Biochemist: This site mixes water-loving amides with greasy leucines along a helix. How does a binder satisfy both? The target is a Spo0B domain-containing protein from Alicyclobacillus: MDGWPDVFRQHRHDVLNGLQLVQGYLQLGKPDRALAALIELSGWLQGVSRAQSVAADSDWEFVFAVATCASLELAACERLFPMDEPLLRELSHLWRALQQSLASSSVPRLRVQVYGTAEPGVPSRSADVVLMGDPDVDRWWLGVADELGRGLTRVNIRIRRDGCHPY

The starting minibinder has 68 residues: ARRRDLVEFAEILYEFGRAGDERNALLNLRFLSGALERDDTFEDDEELARLVRRGRRAVRRLVRRNRR

Modelled complex:
Amino acid sequence: MDGWPDVFRQHRHDVLNGLQLVQGYLQLGKPDRALAALIELSGWLQGVSRAQSVAADSDWEFVFAVATCASLELAACERLFPMDEPLLRELSHLWRALQQSLASSSVPRLRVQVYGTAEPGVPSRSADVVLMGDPDVDRWWLGVADELGRGLTRVNIRIRRDGCHPY
Amino acid sequence: ARRRDLVEFAEILYEFGRAGDERNALLNLRFLSGALERDDTFEDDEELARLVRRGRRAVRRLVRRNRR
Repeated sequence: MDGWPDVFRQHRHDVLNGLQLVQGYLQLGKPDRALAALIELSGWLQGVSRAQSVAADSDWEFVFAVATCASLELAACERLFPMDEPLLRELSHLWRALQQSLASSSVPRLRVQVYGTAEPGVPSRSADVVLMGDPDVDRWWLGVADELGRGLTRVNIRIRRDGCHPY
Repeated sequence: ARRRDLVEFAEILYEFGRAGDERNALLNLRFLSGALERDDTFEDDEELARLVRRGRRAVRRLVRRNRR
């Protein structure tokens, strides 16, 4: 199990990698590619900030997963924190599994929304994970859904068309 | 590290080698080499390895040409 110093090091290196892509494309005279790389980096980091700003101390395994999964943007996070331990473990594992599955695919990143069930004094026991889709994401998910969904008892995963929500 | 980032680094490296921009080619070579040293997740990825070798070769040719 990775501790926070290793997580921080990995996170820092992924940030530096993203910045170097932006710099490289600018130096090559490819500003559209540089902007795309910057938007992706920014989206991931905004997701880290979104989780970090509301997570309880007990939820830090999931924040670590968000911070080390640079292909996944946590685009929305509603009523998720705090989580009970079984949900925390399952969702954190799923997050890393999604990242690993993307590494072998043509899908460069996912924007993901997570909806929990937390109420004051009552931690989340389940979550809806919504993958913001397009035709390539839909095709990828059809190919991996059985494997990635195997054994999930607290998390429901579904796809919704990306770009239908301008805000 | 994301696989896509490493692929794009390798392609950027190749582009600098072709463009003859030695300063940026060497900077990007150092960065890509460091990223690969820190992360062996993709060490068995033959397509990535091919792209990295292509980029490195382009830079080595550029450096040799500029030494005279």

Structural biologist: It has to cover nonpolar surface while replacing the hydrogen bonds that polar groups make with water. All structures and outcomes here are computed, not measured.

Biochemist: What does the binder substitution E43A do?

Structural biologist: Glu43 sits in a loop without lasting target contact. Predicted binding is essentially unchanged. Alanine finds no partner either, and the starting design remains the current lead.

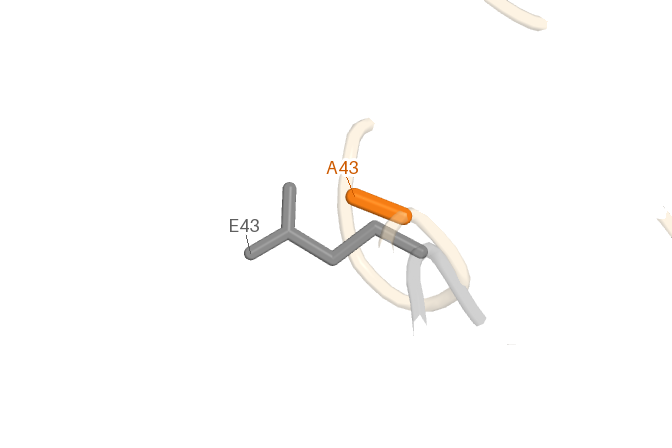
E43A, with the old side chain gray and the new one orange; target residues, blue in close-ups, are too distant to appear. Each close-up shows one of several predicted models, with close polar atoms joined by dashes; the discussion ignores those that don't recur across predictions.

Biochemist: And A1R/F16Y?

Structural biologist: Ala1 grazes target Asp14 and Asn17, while Phe16 in helix 1 rests against target Gln27 and Leu28. The mutant scores far below the current lead. Its placement is uncertain, so contacts cannot explain why.

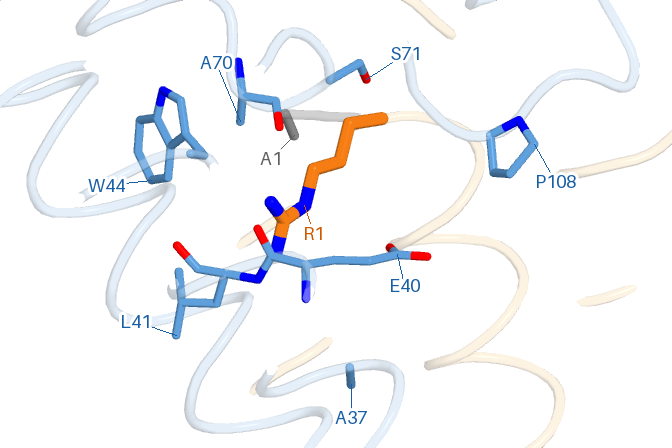
A1R laid onto the earlier design's pose, with target residues including Glu40, Trp44 and Ser71.

Biochemist: What about F31Y/V63L?

Structural biologist: Phe31 in helix 2 lies against target Asn17 and Gln20; Val63 in helix 3 is outside the interface. Predicted binding is improved, and both substitutions are kept. Tyr31 touches target Gln20 and hydrogen-bonds to Gln23, while Leu63 stays clear. Binder Arg38 gains a bond to target Asn17, and binder Asn28 loses one to Gln20. A ring with a hydroxyl plausibly suits these amides, though neither substitution is tested alone.

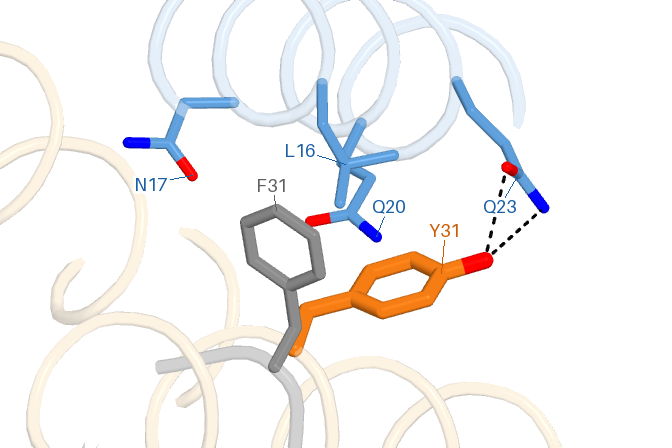
F31Y beside target Leu16, Asn17, Gln20 and Gln23.

Biochemist: How does D5P/Y31L fare?

Structural biologist: Asp5 in helix 1 touches target Leu21, and Tyr31 meets target Gln20 and Gln23. Predicted affinity falls steeply. Pro5 hardly reaches Leu21, and Leu31 keeps only Gln20. Proline may distort the helix, and leucine's side chain cannot hydrogen-bond; either could contribute.

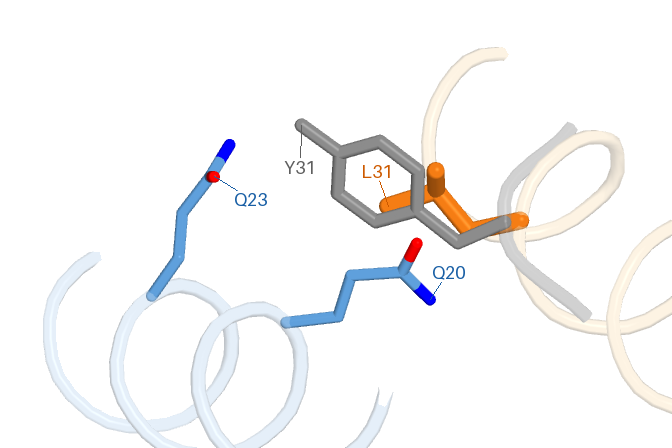
Y31L beside target Gln20 and Gln23.

Biochemist: And E8D/Y31L?

Structural biologist: Glu8 in helix 1 hydrogen-bonds to target Tyr25, and Tyr31 to target Gln23. This mutant also ranks far lower. Asp8 preserves its bond and adds contact with target Leu21, but Leu31 again loses Gln23. That casts suspicion on the shared Y31L without isolating it.

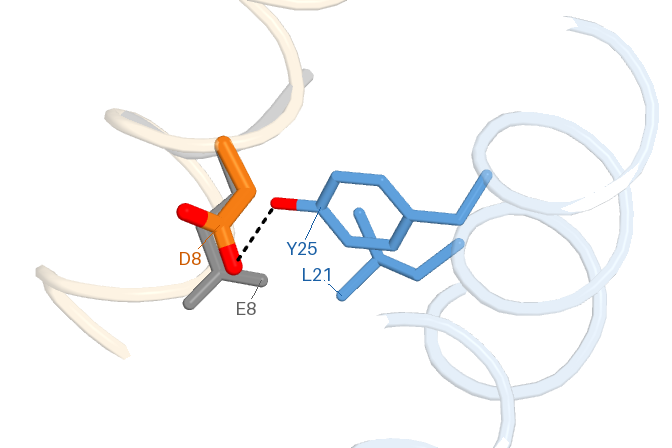
E8D beside target Leu21 and Tyr25.

Biochemist: What happens with N28T/Y31E?

Structural biologist: Asn28 in helix 2 brushes target Gly24 and Gln27, near Tyr31's hold on target Gln20 and Gln23. Predicted binding is greatly reduced. Thr28 has no lasting partner, Glu31 touches only Gln20, and binder Arg38 loses its bond to target Asn17. Removing the ring may again be costly.

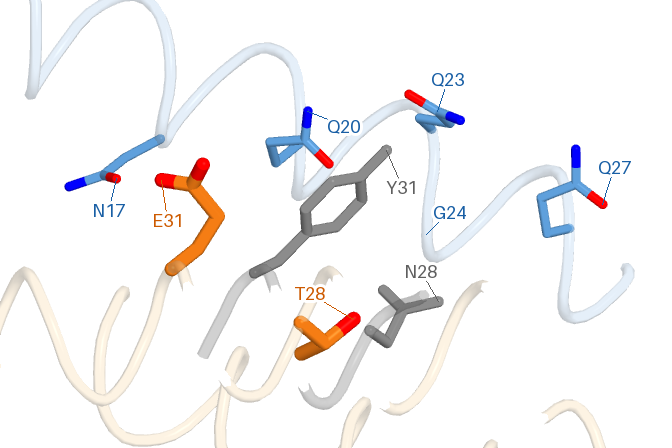
N28T/Y31E with target Asn17, Gln20, Gln23, Gly24 and Gln27.

Biochemist: And E8Q/L27F?

Structural biologist: Glu8 leans on and bonds to target Tyr25; Leu27 in helix 2 skims target Gln23 and Gln27. Predicted affinity rises, making this the current lead. Gln8 keeps the bond and touches target Leu21, while Phe27 settles against target Gln20. Binder Tyr31 trades its Gln23 bond for bonds to target Asn17 and the Leu16 backbone, and binder Asp5 now lies near the like-charged target Asp14. Added packing from either substitution may explain the gain.

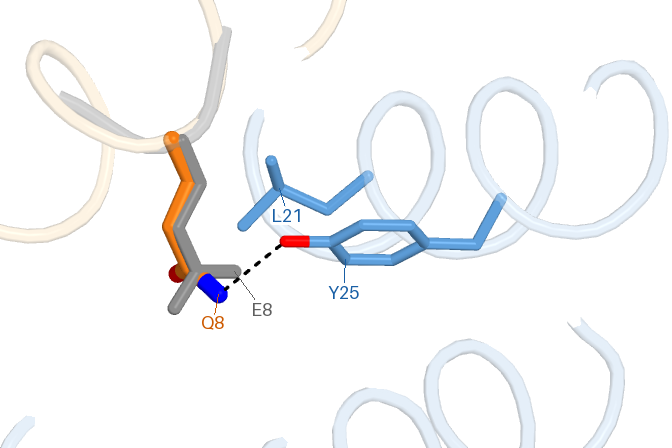
E8Q beside target Leu21 and Tyr25.

Biochemist: What does D5Q do?

Structural biologist: Asp5 touches target Leu21, close to the negative charge of Asp14. The mutant scores far below the current lead. Gln5 contacts target Asn17 and Leu21, but binder Arg2 loses its contact with target Ala70 and its bond to Ser71, and binder Tyr31 loses its Leu16 bond. These indirect losses may outweigh any relief from repulsion.

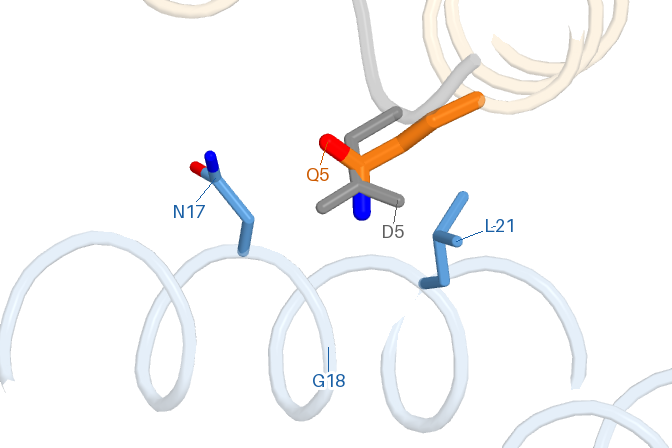
D5Q beside target Asn17, Gly18 and Leu21.

Biochemist: And R4E/D5Q?

Structural biologist: Arg4 in helix 1 forms a salt bridge with target Glu40 and touches Pro108; Asp5 meets target Leu21. Predicted affinity drops sharply. Glu4 only grazes target Ser105, Gln5 keeps Leu21, and binder Arg2 suffers the same losses. Reversing the charge near Glu40 looks unfavorable, but D5Q alone already carries a large penalty.

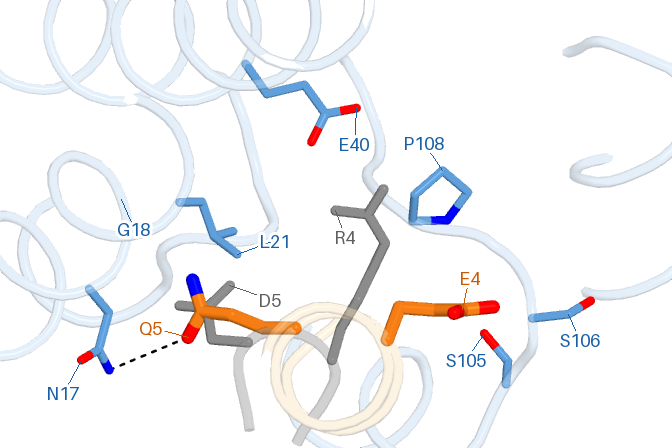
R4E/D5Q with target residues including Leu21, Glu40, Ser105 and Pro108.

Biochemist: What about R23S?

Structural biologist: Arg23 in helix 2 has no regular partner on the target. The mutant ranks about level and is not kept. Serine also stays out of contact, which probably explains the indifference.

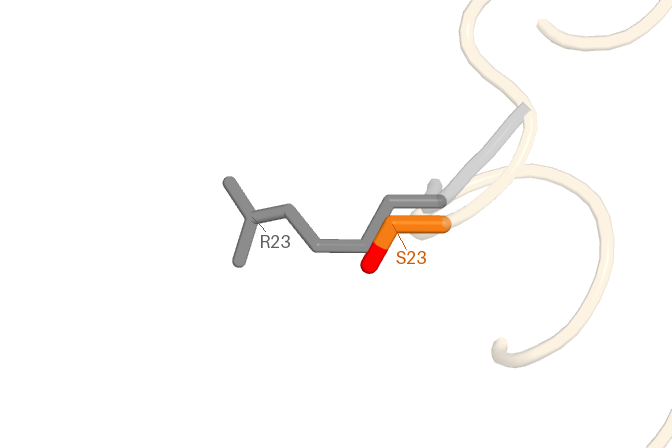
R23S, with no target residue near enough to draw.

Biochemist: How does F9K/F27Y compare?

Structural biologist: Phe9 in helix 1 covers target Asn17, Gln20 and Leu21, and Phe27 also meets Gln20. Predicted binding is severely reduced, and no reliable arrangement emerges. Burying lysine's charge could be expensive, although the new hydroxyl on binder Tyr27 may contribute.

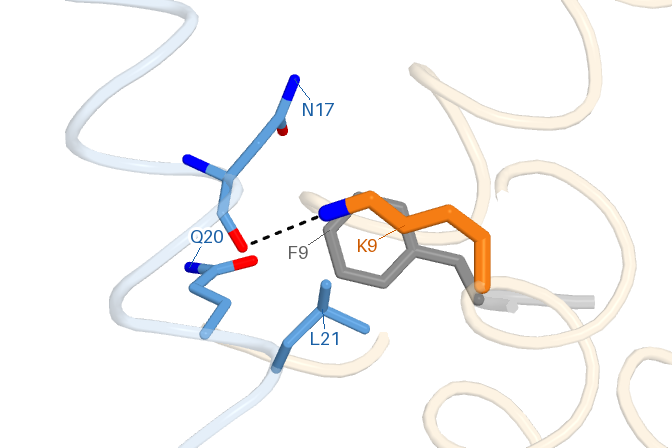
F9K with target Asn17, Gln20 and Leu21.

Biochemist: And N28Y?

Structural biologist: In the current lead, Asn28 hydrogen-bonds to target Gln20. The mutant ranks higher and is carried forward. Tyr28 keeps that bond, lies against target Gln20 and Gly24, and bonds to the backbone of both, though binder Tyr31 loses its Leu16 bond. Glycine has no side chain, so it probably leaves room for a ring to reach the helix backbone.

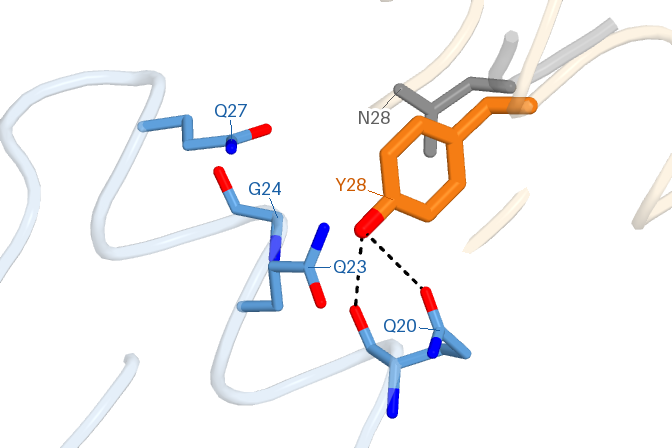
N28Y beside target Gln20, Gln23, Gly24 and Gln27.

Biochemist: What comes of A1E/Y31W?

Structural biologist: Ala1 lightly touches target Asp14 and Asn17; Tyr31 covers target Asn17 and Gln20, bonding to Asn17's side chain and backbone. Predicted affinity falls a long way. Glu1 bonds to target His13 and Asn17. Trp31 touches target Leu16 and Gln20 and bonds to Asn17, but no longer to its backbone. Binder Arg2 also loses its salt bridge with target Glu40. The bulkier ring or the acidic terminus may unsettle neighboring contacts.

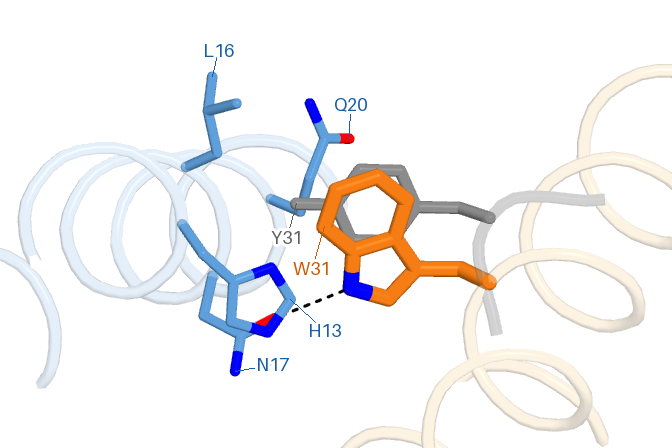
Y31W beside target His13, Leu16, Asn17 and Gln20.

Biochemist: And Y28K?

Structural biologist: Tyr28 covers and bonds to target Gln20 and Gly24. Lysine scores far below it, with no dependable placement of the binder. A flexible, charged chain presumably cannot replace a flat ring against this backbone.

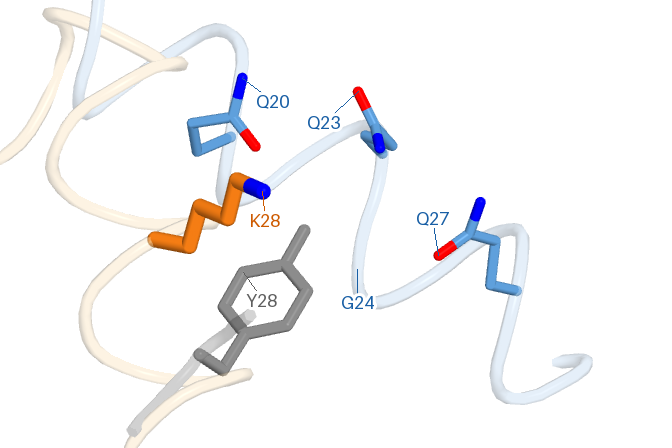
Y28K laid onto the earlier design's pose, with target Gln20, Gln23, Gly24 and Gln27.

Biochemist: What about E11K/E15D?

Structural biologist: Both sit in helix 1. Glu11 brushes target Tyr25 and Arg33, while Glu15 touches target Leu28 and pairs with Lys30. Predicted binding is reduced. Asp15 retains both interactions and Lys11 has no stable partner, so contacts explain little. Added positive charge near Arg33 is one possible cause.

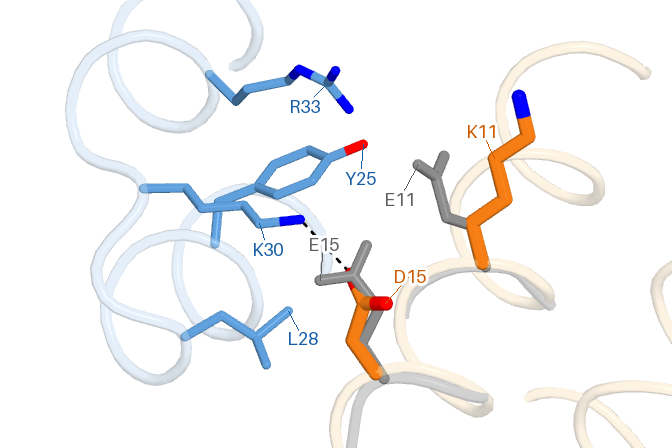
E11K/E15D with target Tyr25, Leu28, Lys30 and Arg33.

Biochemist: And F9Q/E15W?

Structural biologist: Phe9 spans target Asn17, Gln20 and Leu21; Glu15 meets target Leu28 and Lys30. The mutant ranks far lower, and its position on the target is unresolved. Losing the ring's packing, the salt bridge or both could be responsible.

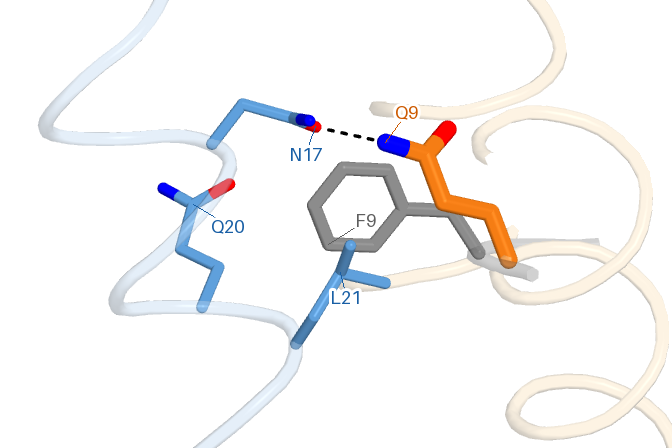
F9Q with target Asn17, Gln20 and Leu21.

Biochemist: How does F16L/R38Q do?

Structural biologist: Phe16 rests on target Gln27 and Leu28, and Arg38 in helix 2 on target His13. Predicted affinity falls markedly. Binder Leu16 keeps only Leu28, Gln38 scarcely reaches His13, and binder Tyr31 loses its packing against target Asn17. Both replacements may be too short, but their effects cannot be separated.

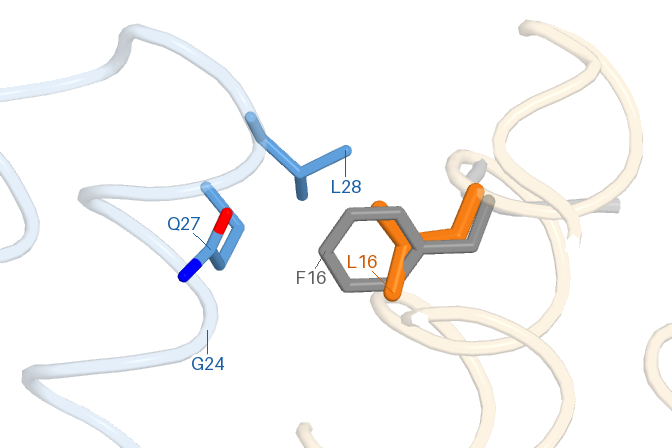
F16L beside target Gly24, Gln27 and Leu28.

Biochemist: Which design ranks highest overall?

Structural biologist: The one carrying E8Q/L27F/N28Y/F31Y/V63L scores far above the start and has a confidently predicted interface: ARRRDLVQFAEILYEFGRAGDERNALFYLRYLSGALERDDTFEDDEELARLVRRGRRAVRRLLRRNRR

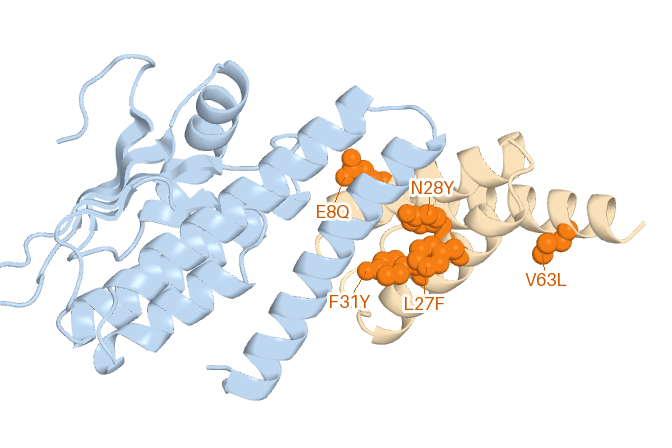
The final complex, with the target pale blue, the binder pale orange and the substituted side chains as orange spheres.

Biochemist: So what does this target want from a binder?

Structural biologist: The predictions favor aromatic rings along the target helix from Asn17 to Leu28, with hydroxyls where amides or backbone are within reach. Binder Tyr28 against target Gln20 and Gly24 is the clearest case. Paired substitutions also support binder Tyr31, Phe9 and Phe16, and Gln8 together with Phe27.

Around that core, the favored binder keeps Arg2 and Arg4 beside target Glu40, Glu15 beside target Lys30, and Arg38 against target His13. It also keeps Asp5 despite a nearby like charge. The predictions argue against glutamine at binder position 5 and lysine at 28 and, less directly, against polar residues at 9 and leucine, glutamate or tryptophan at 31.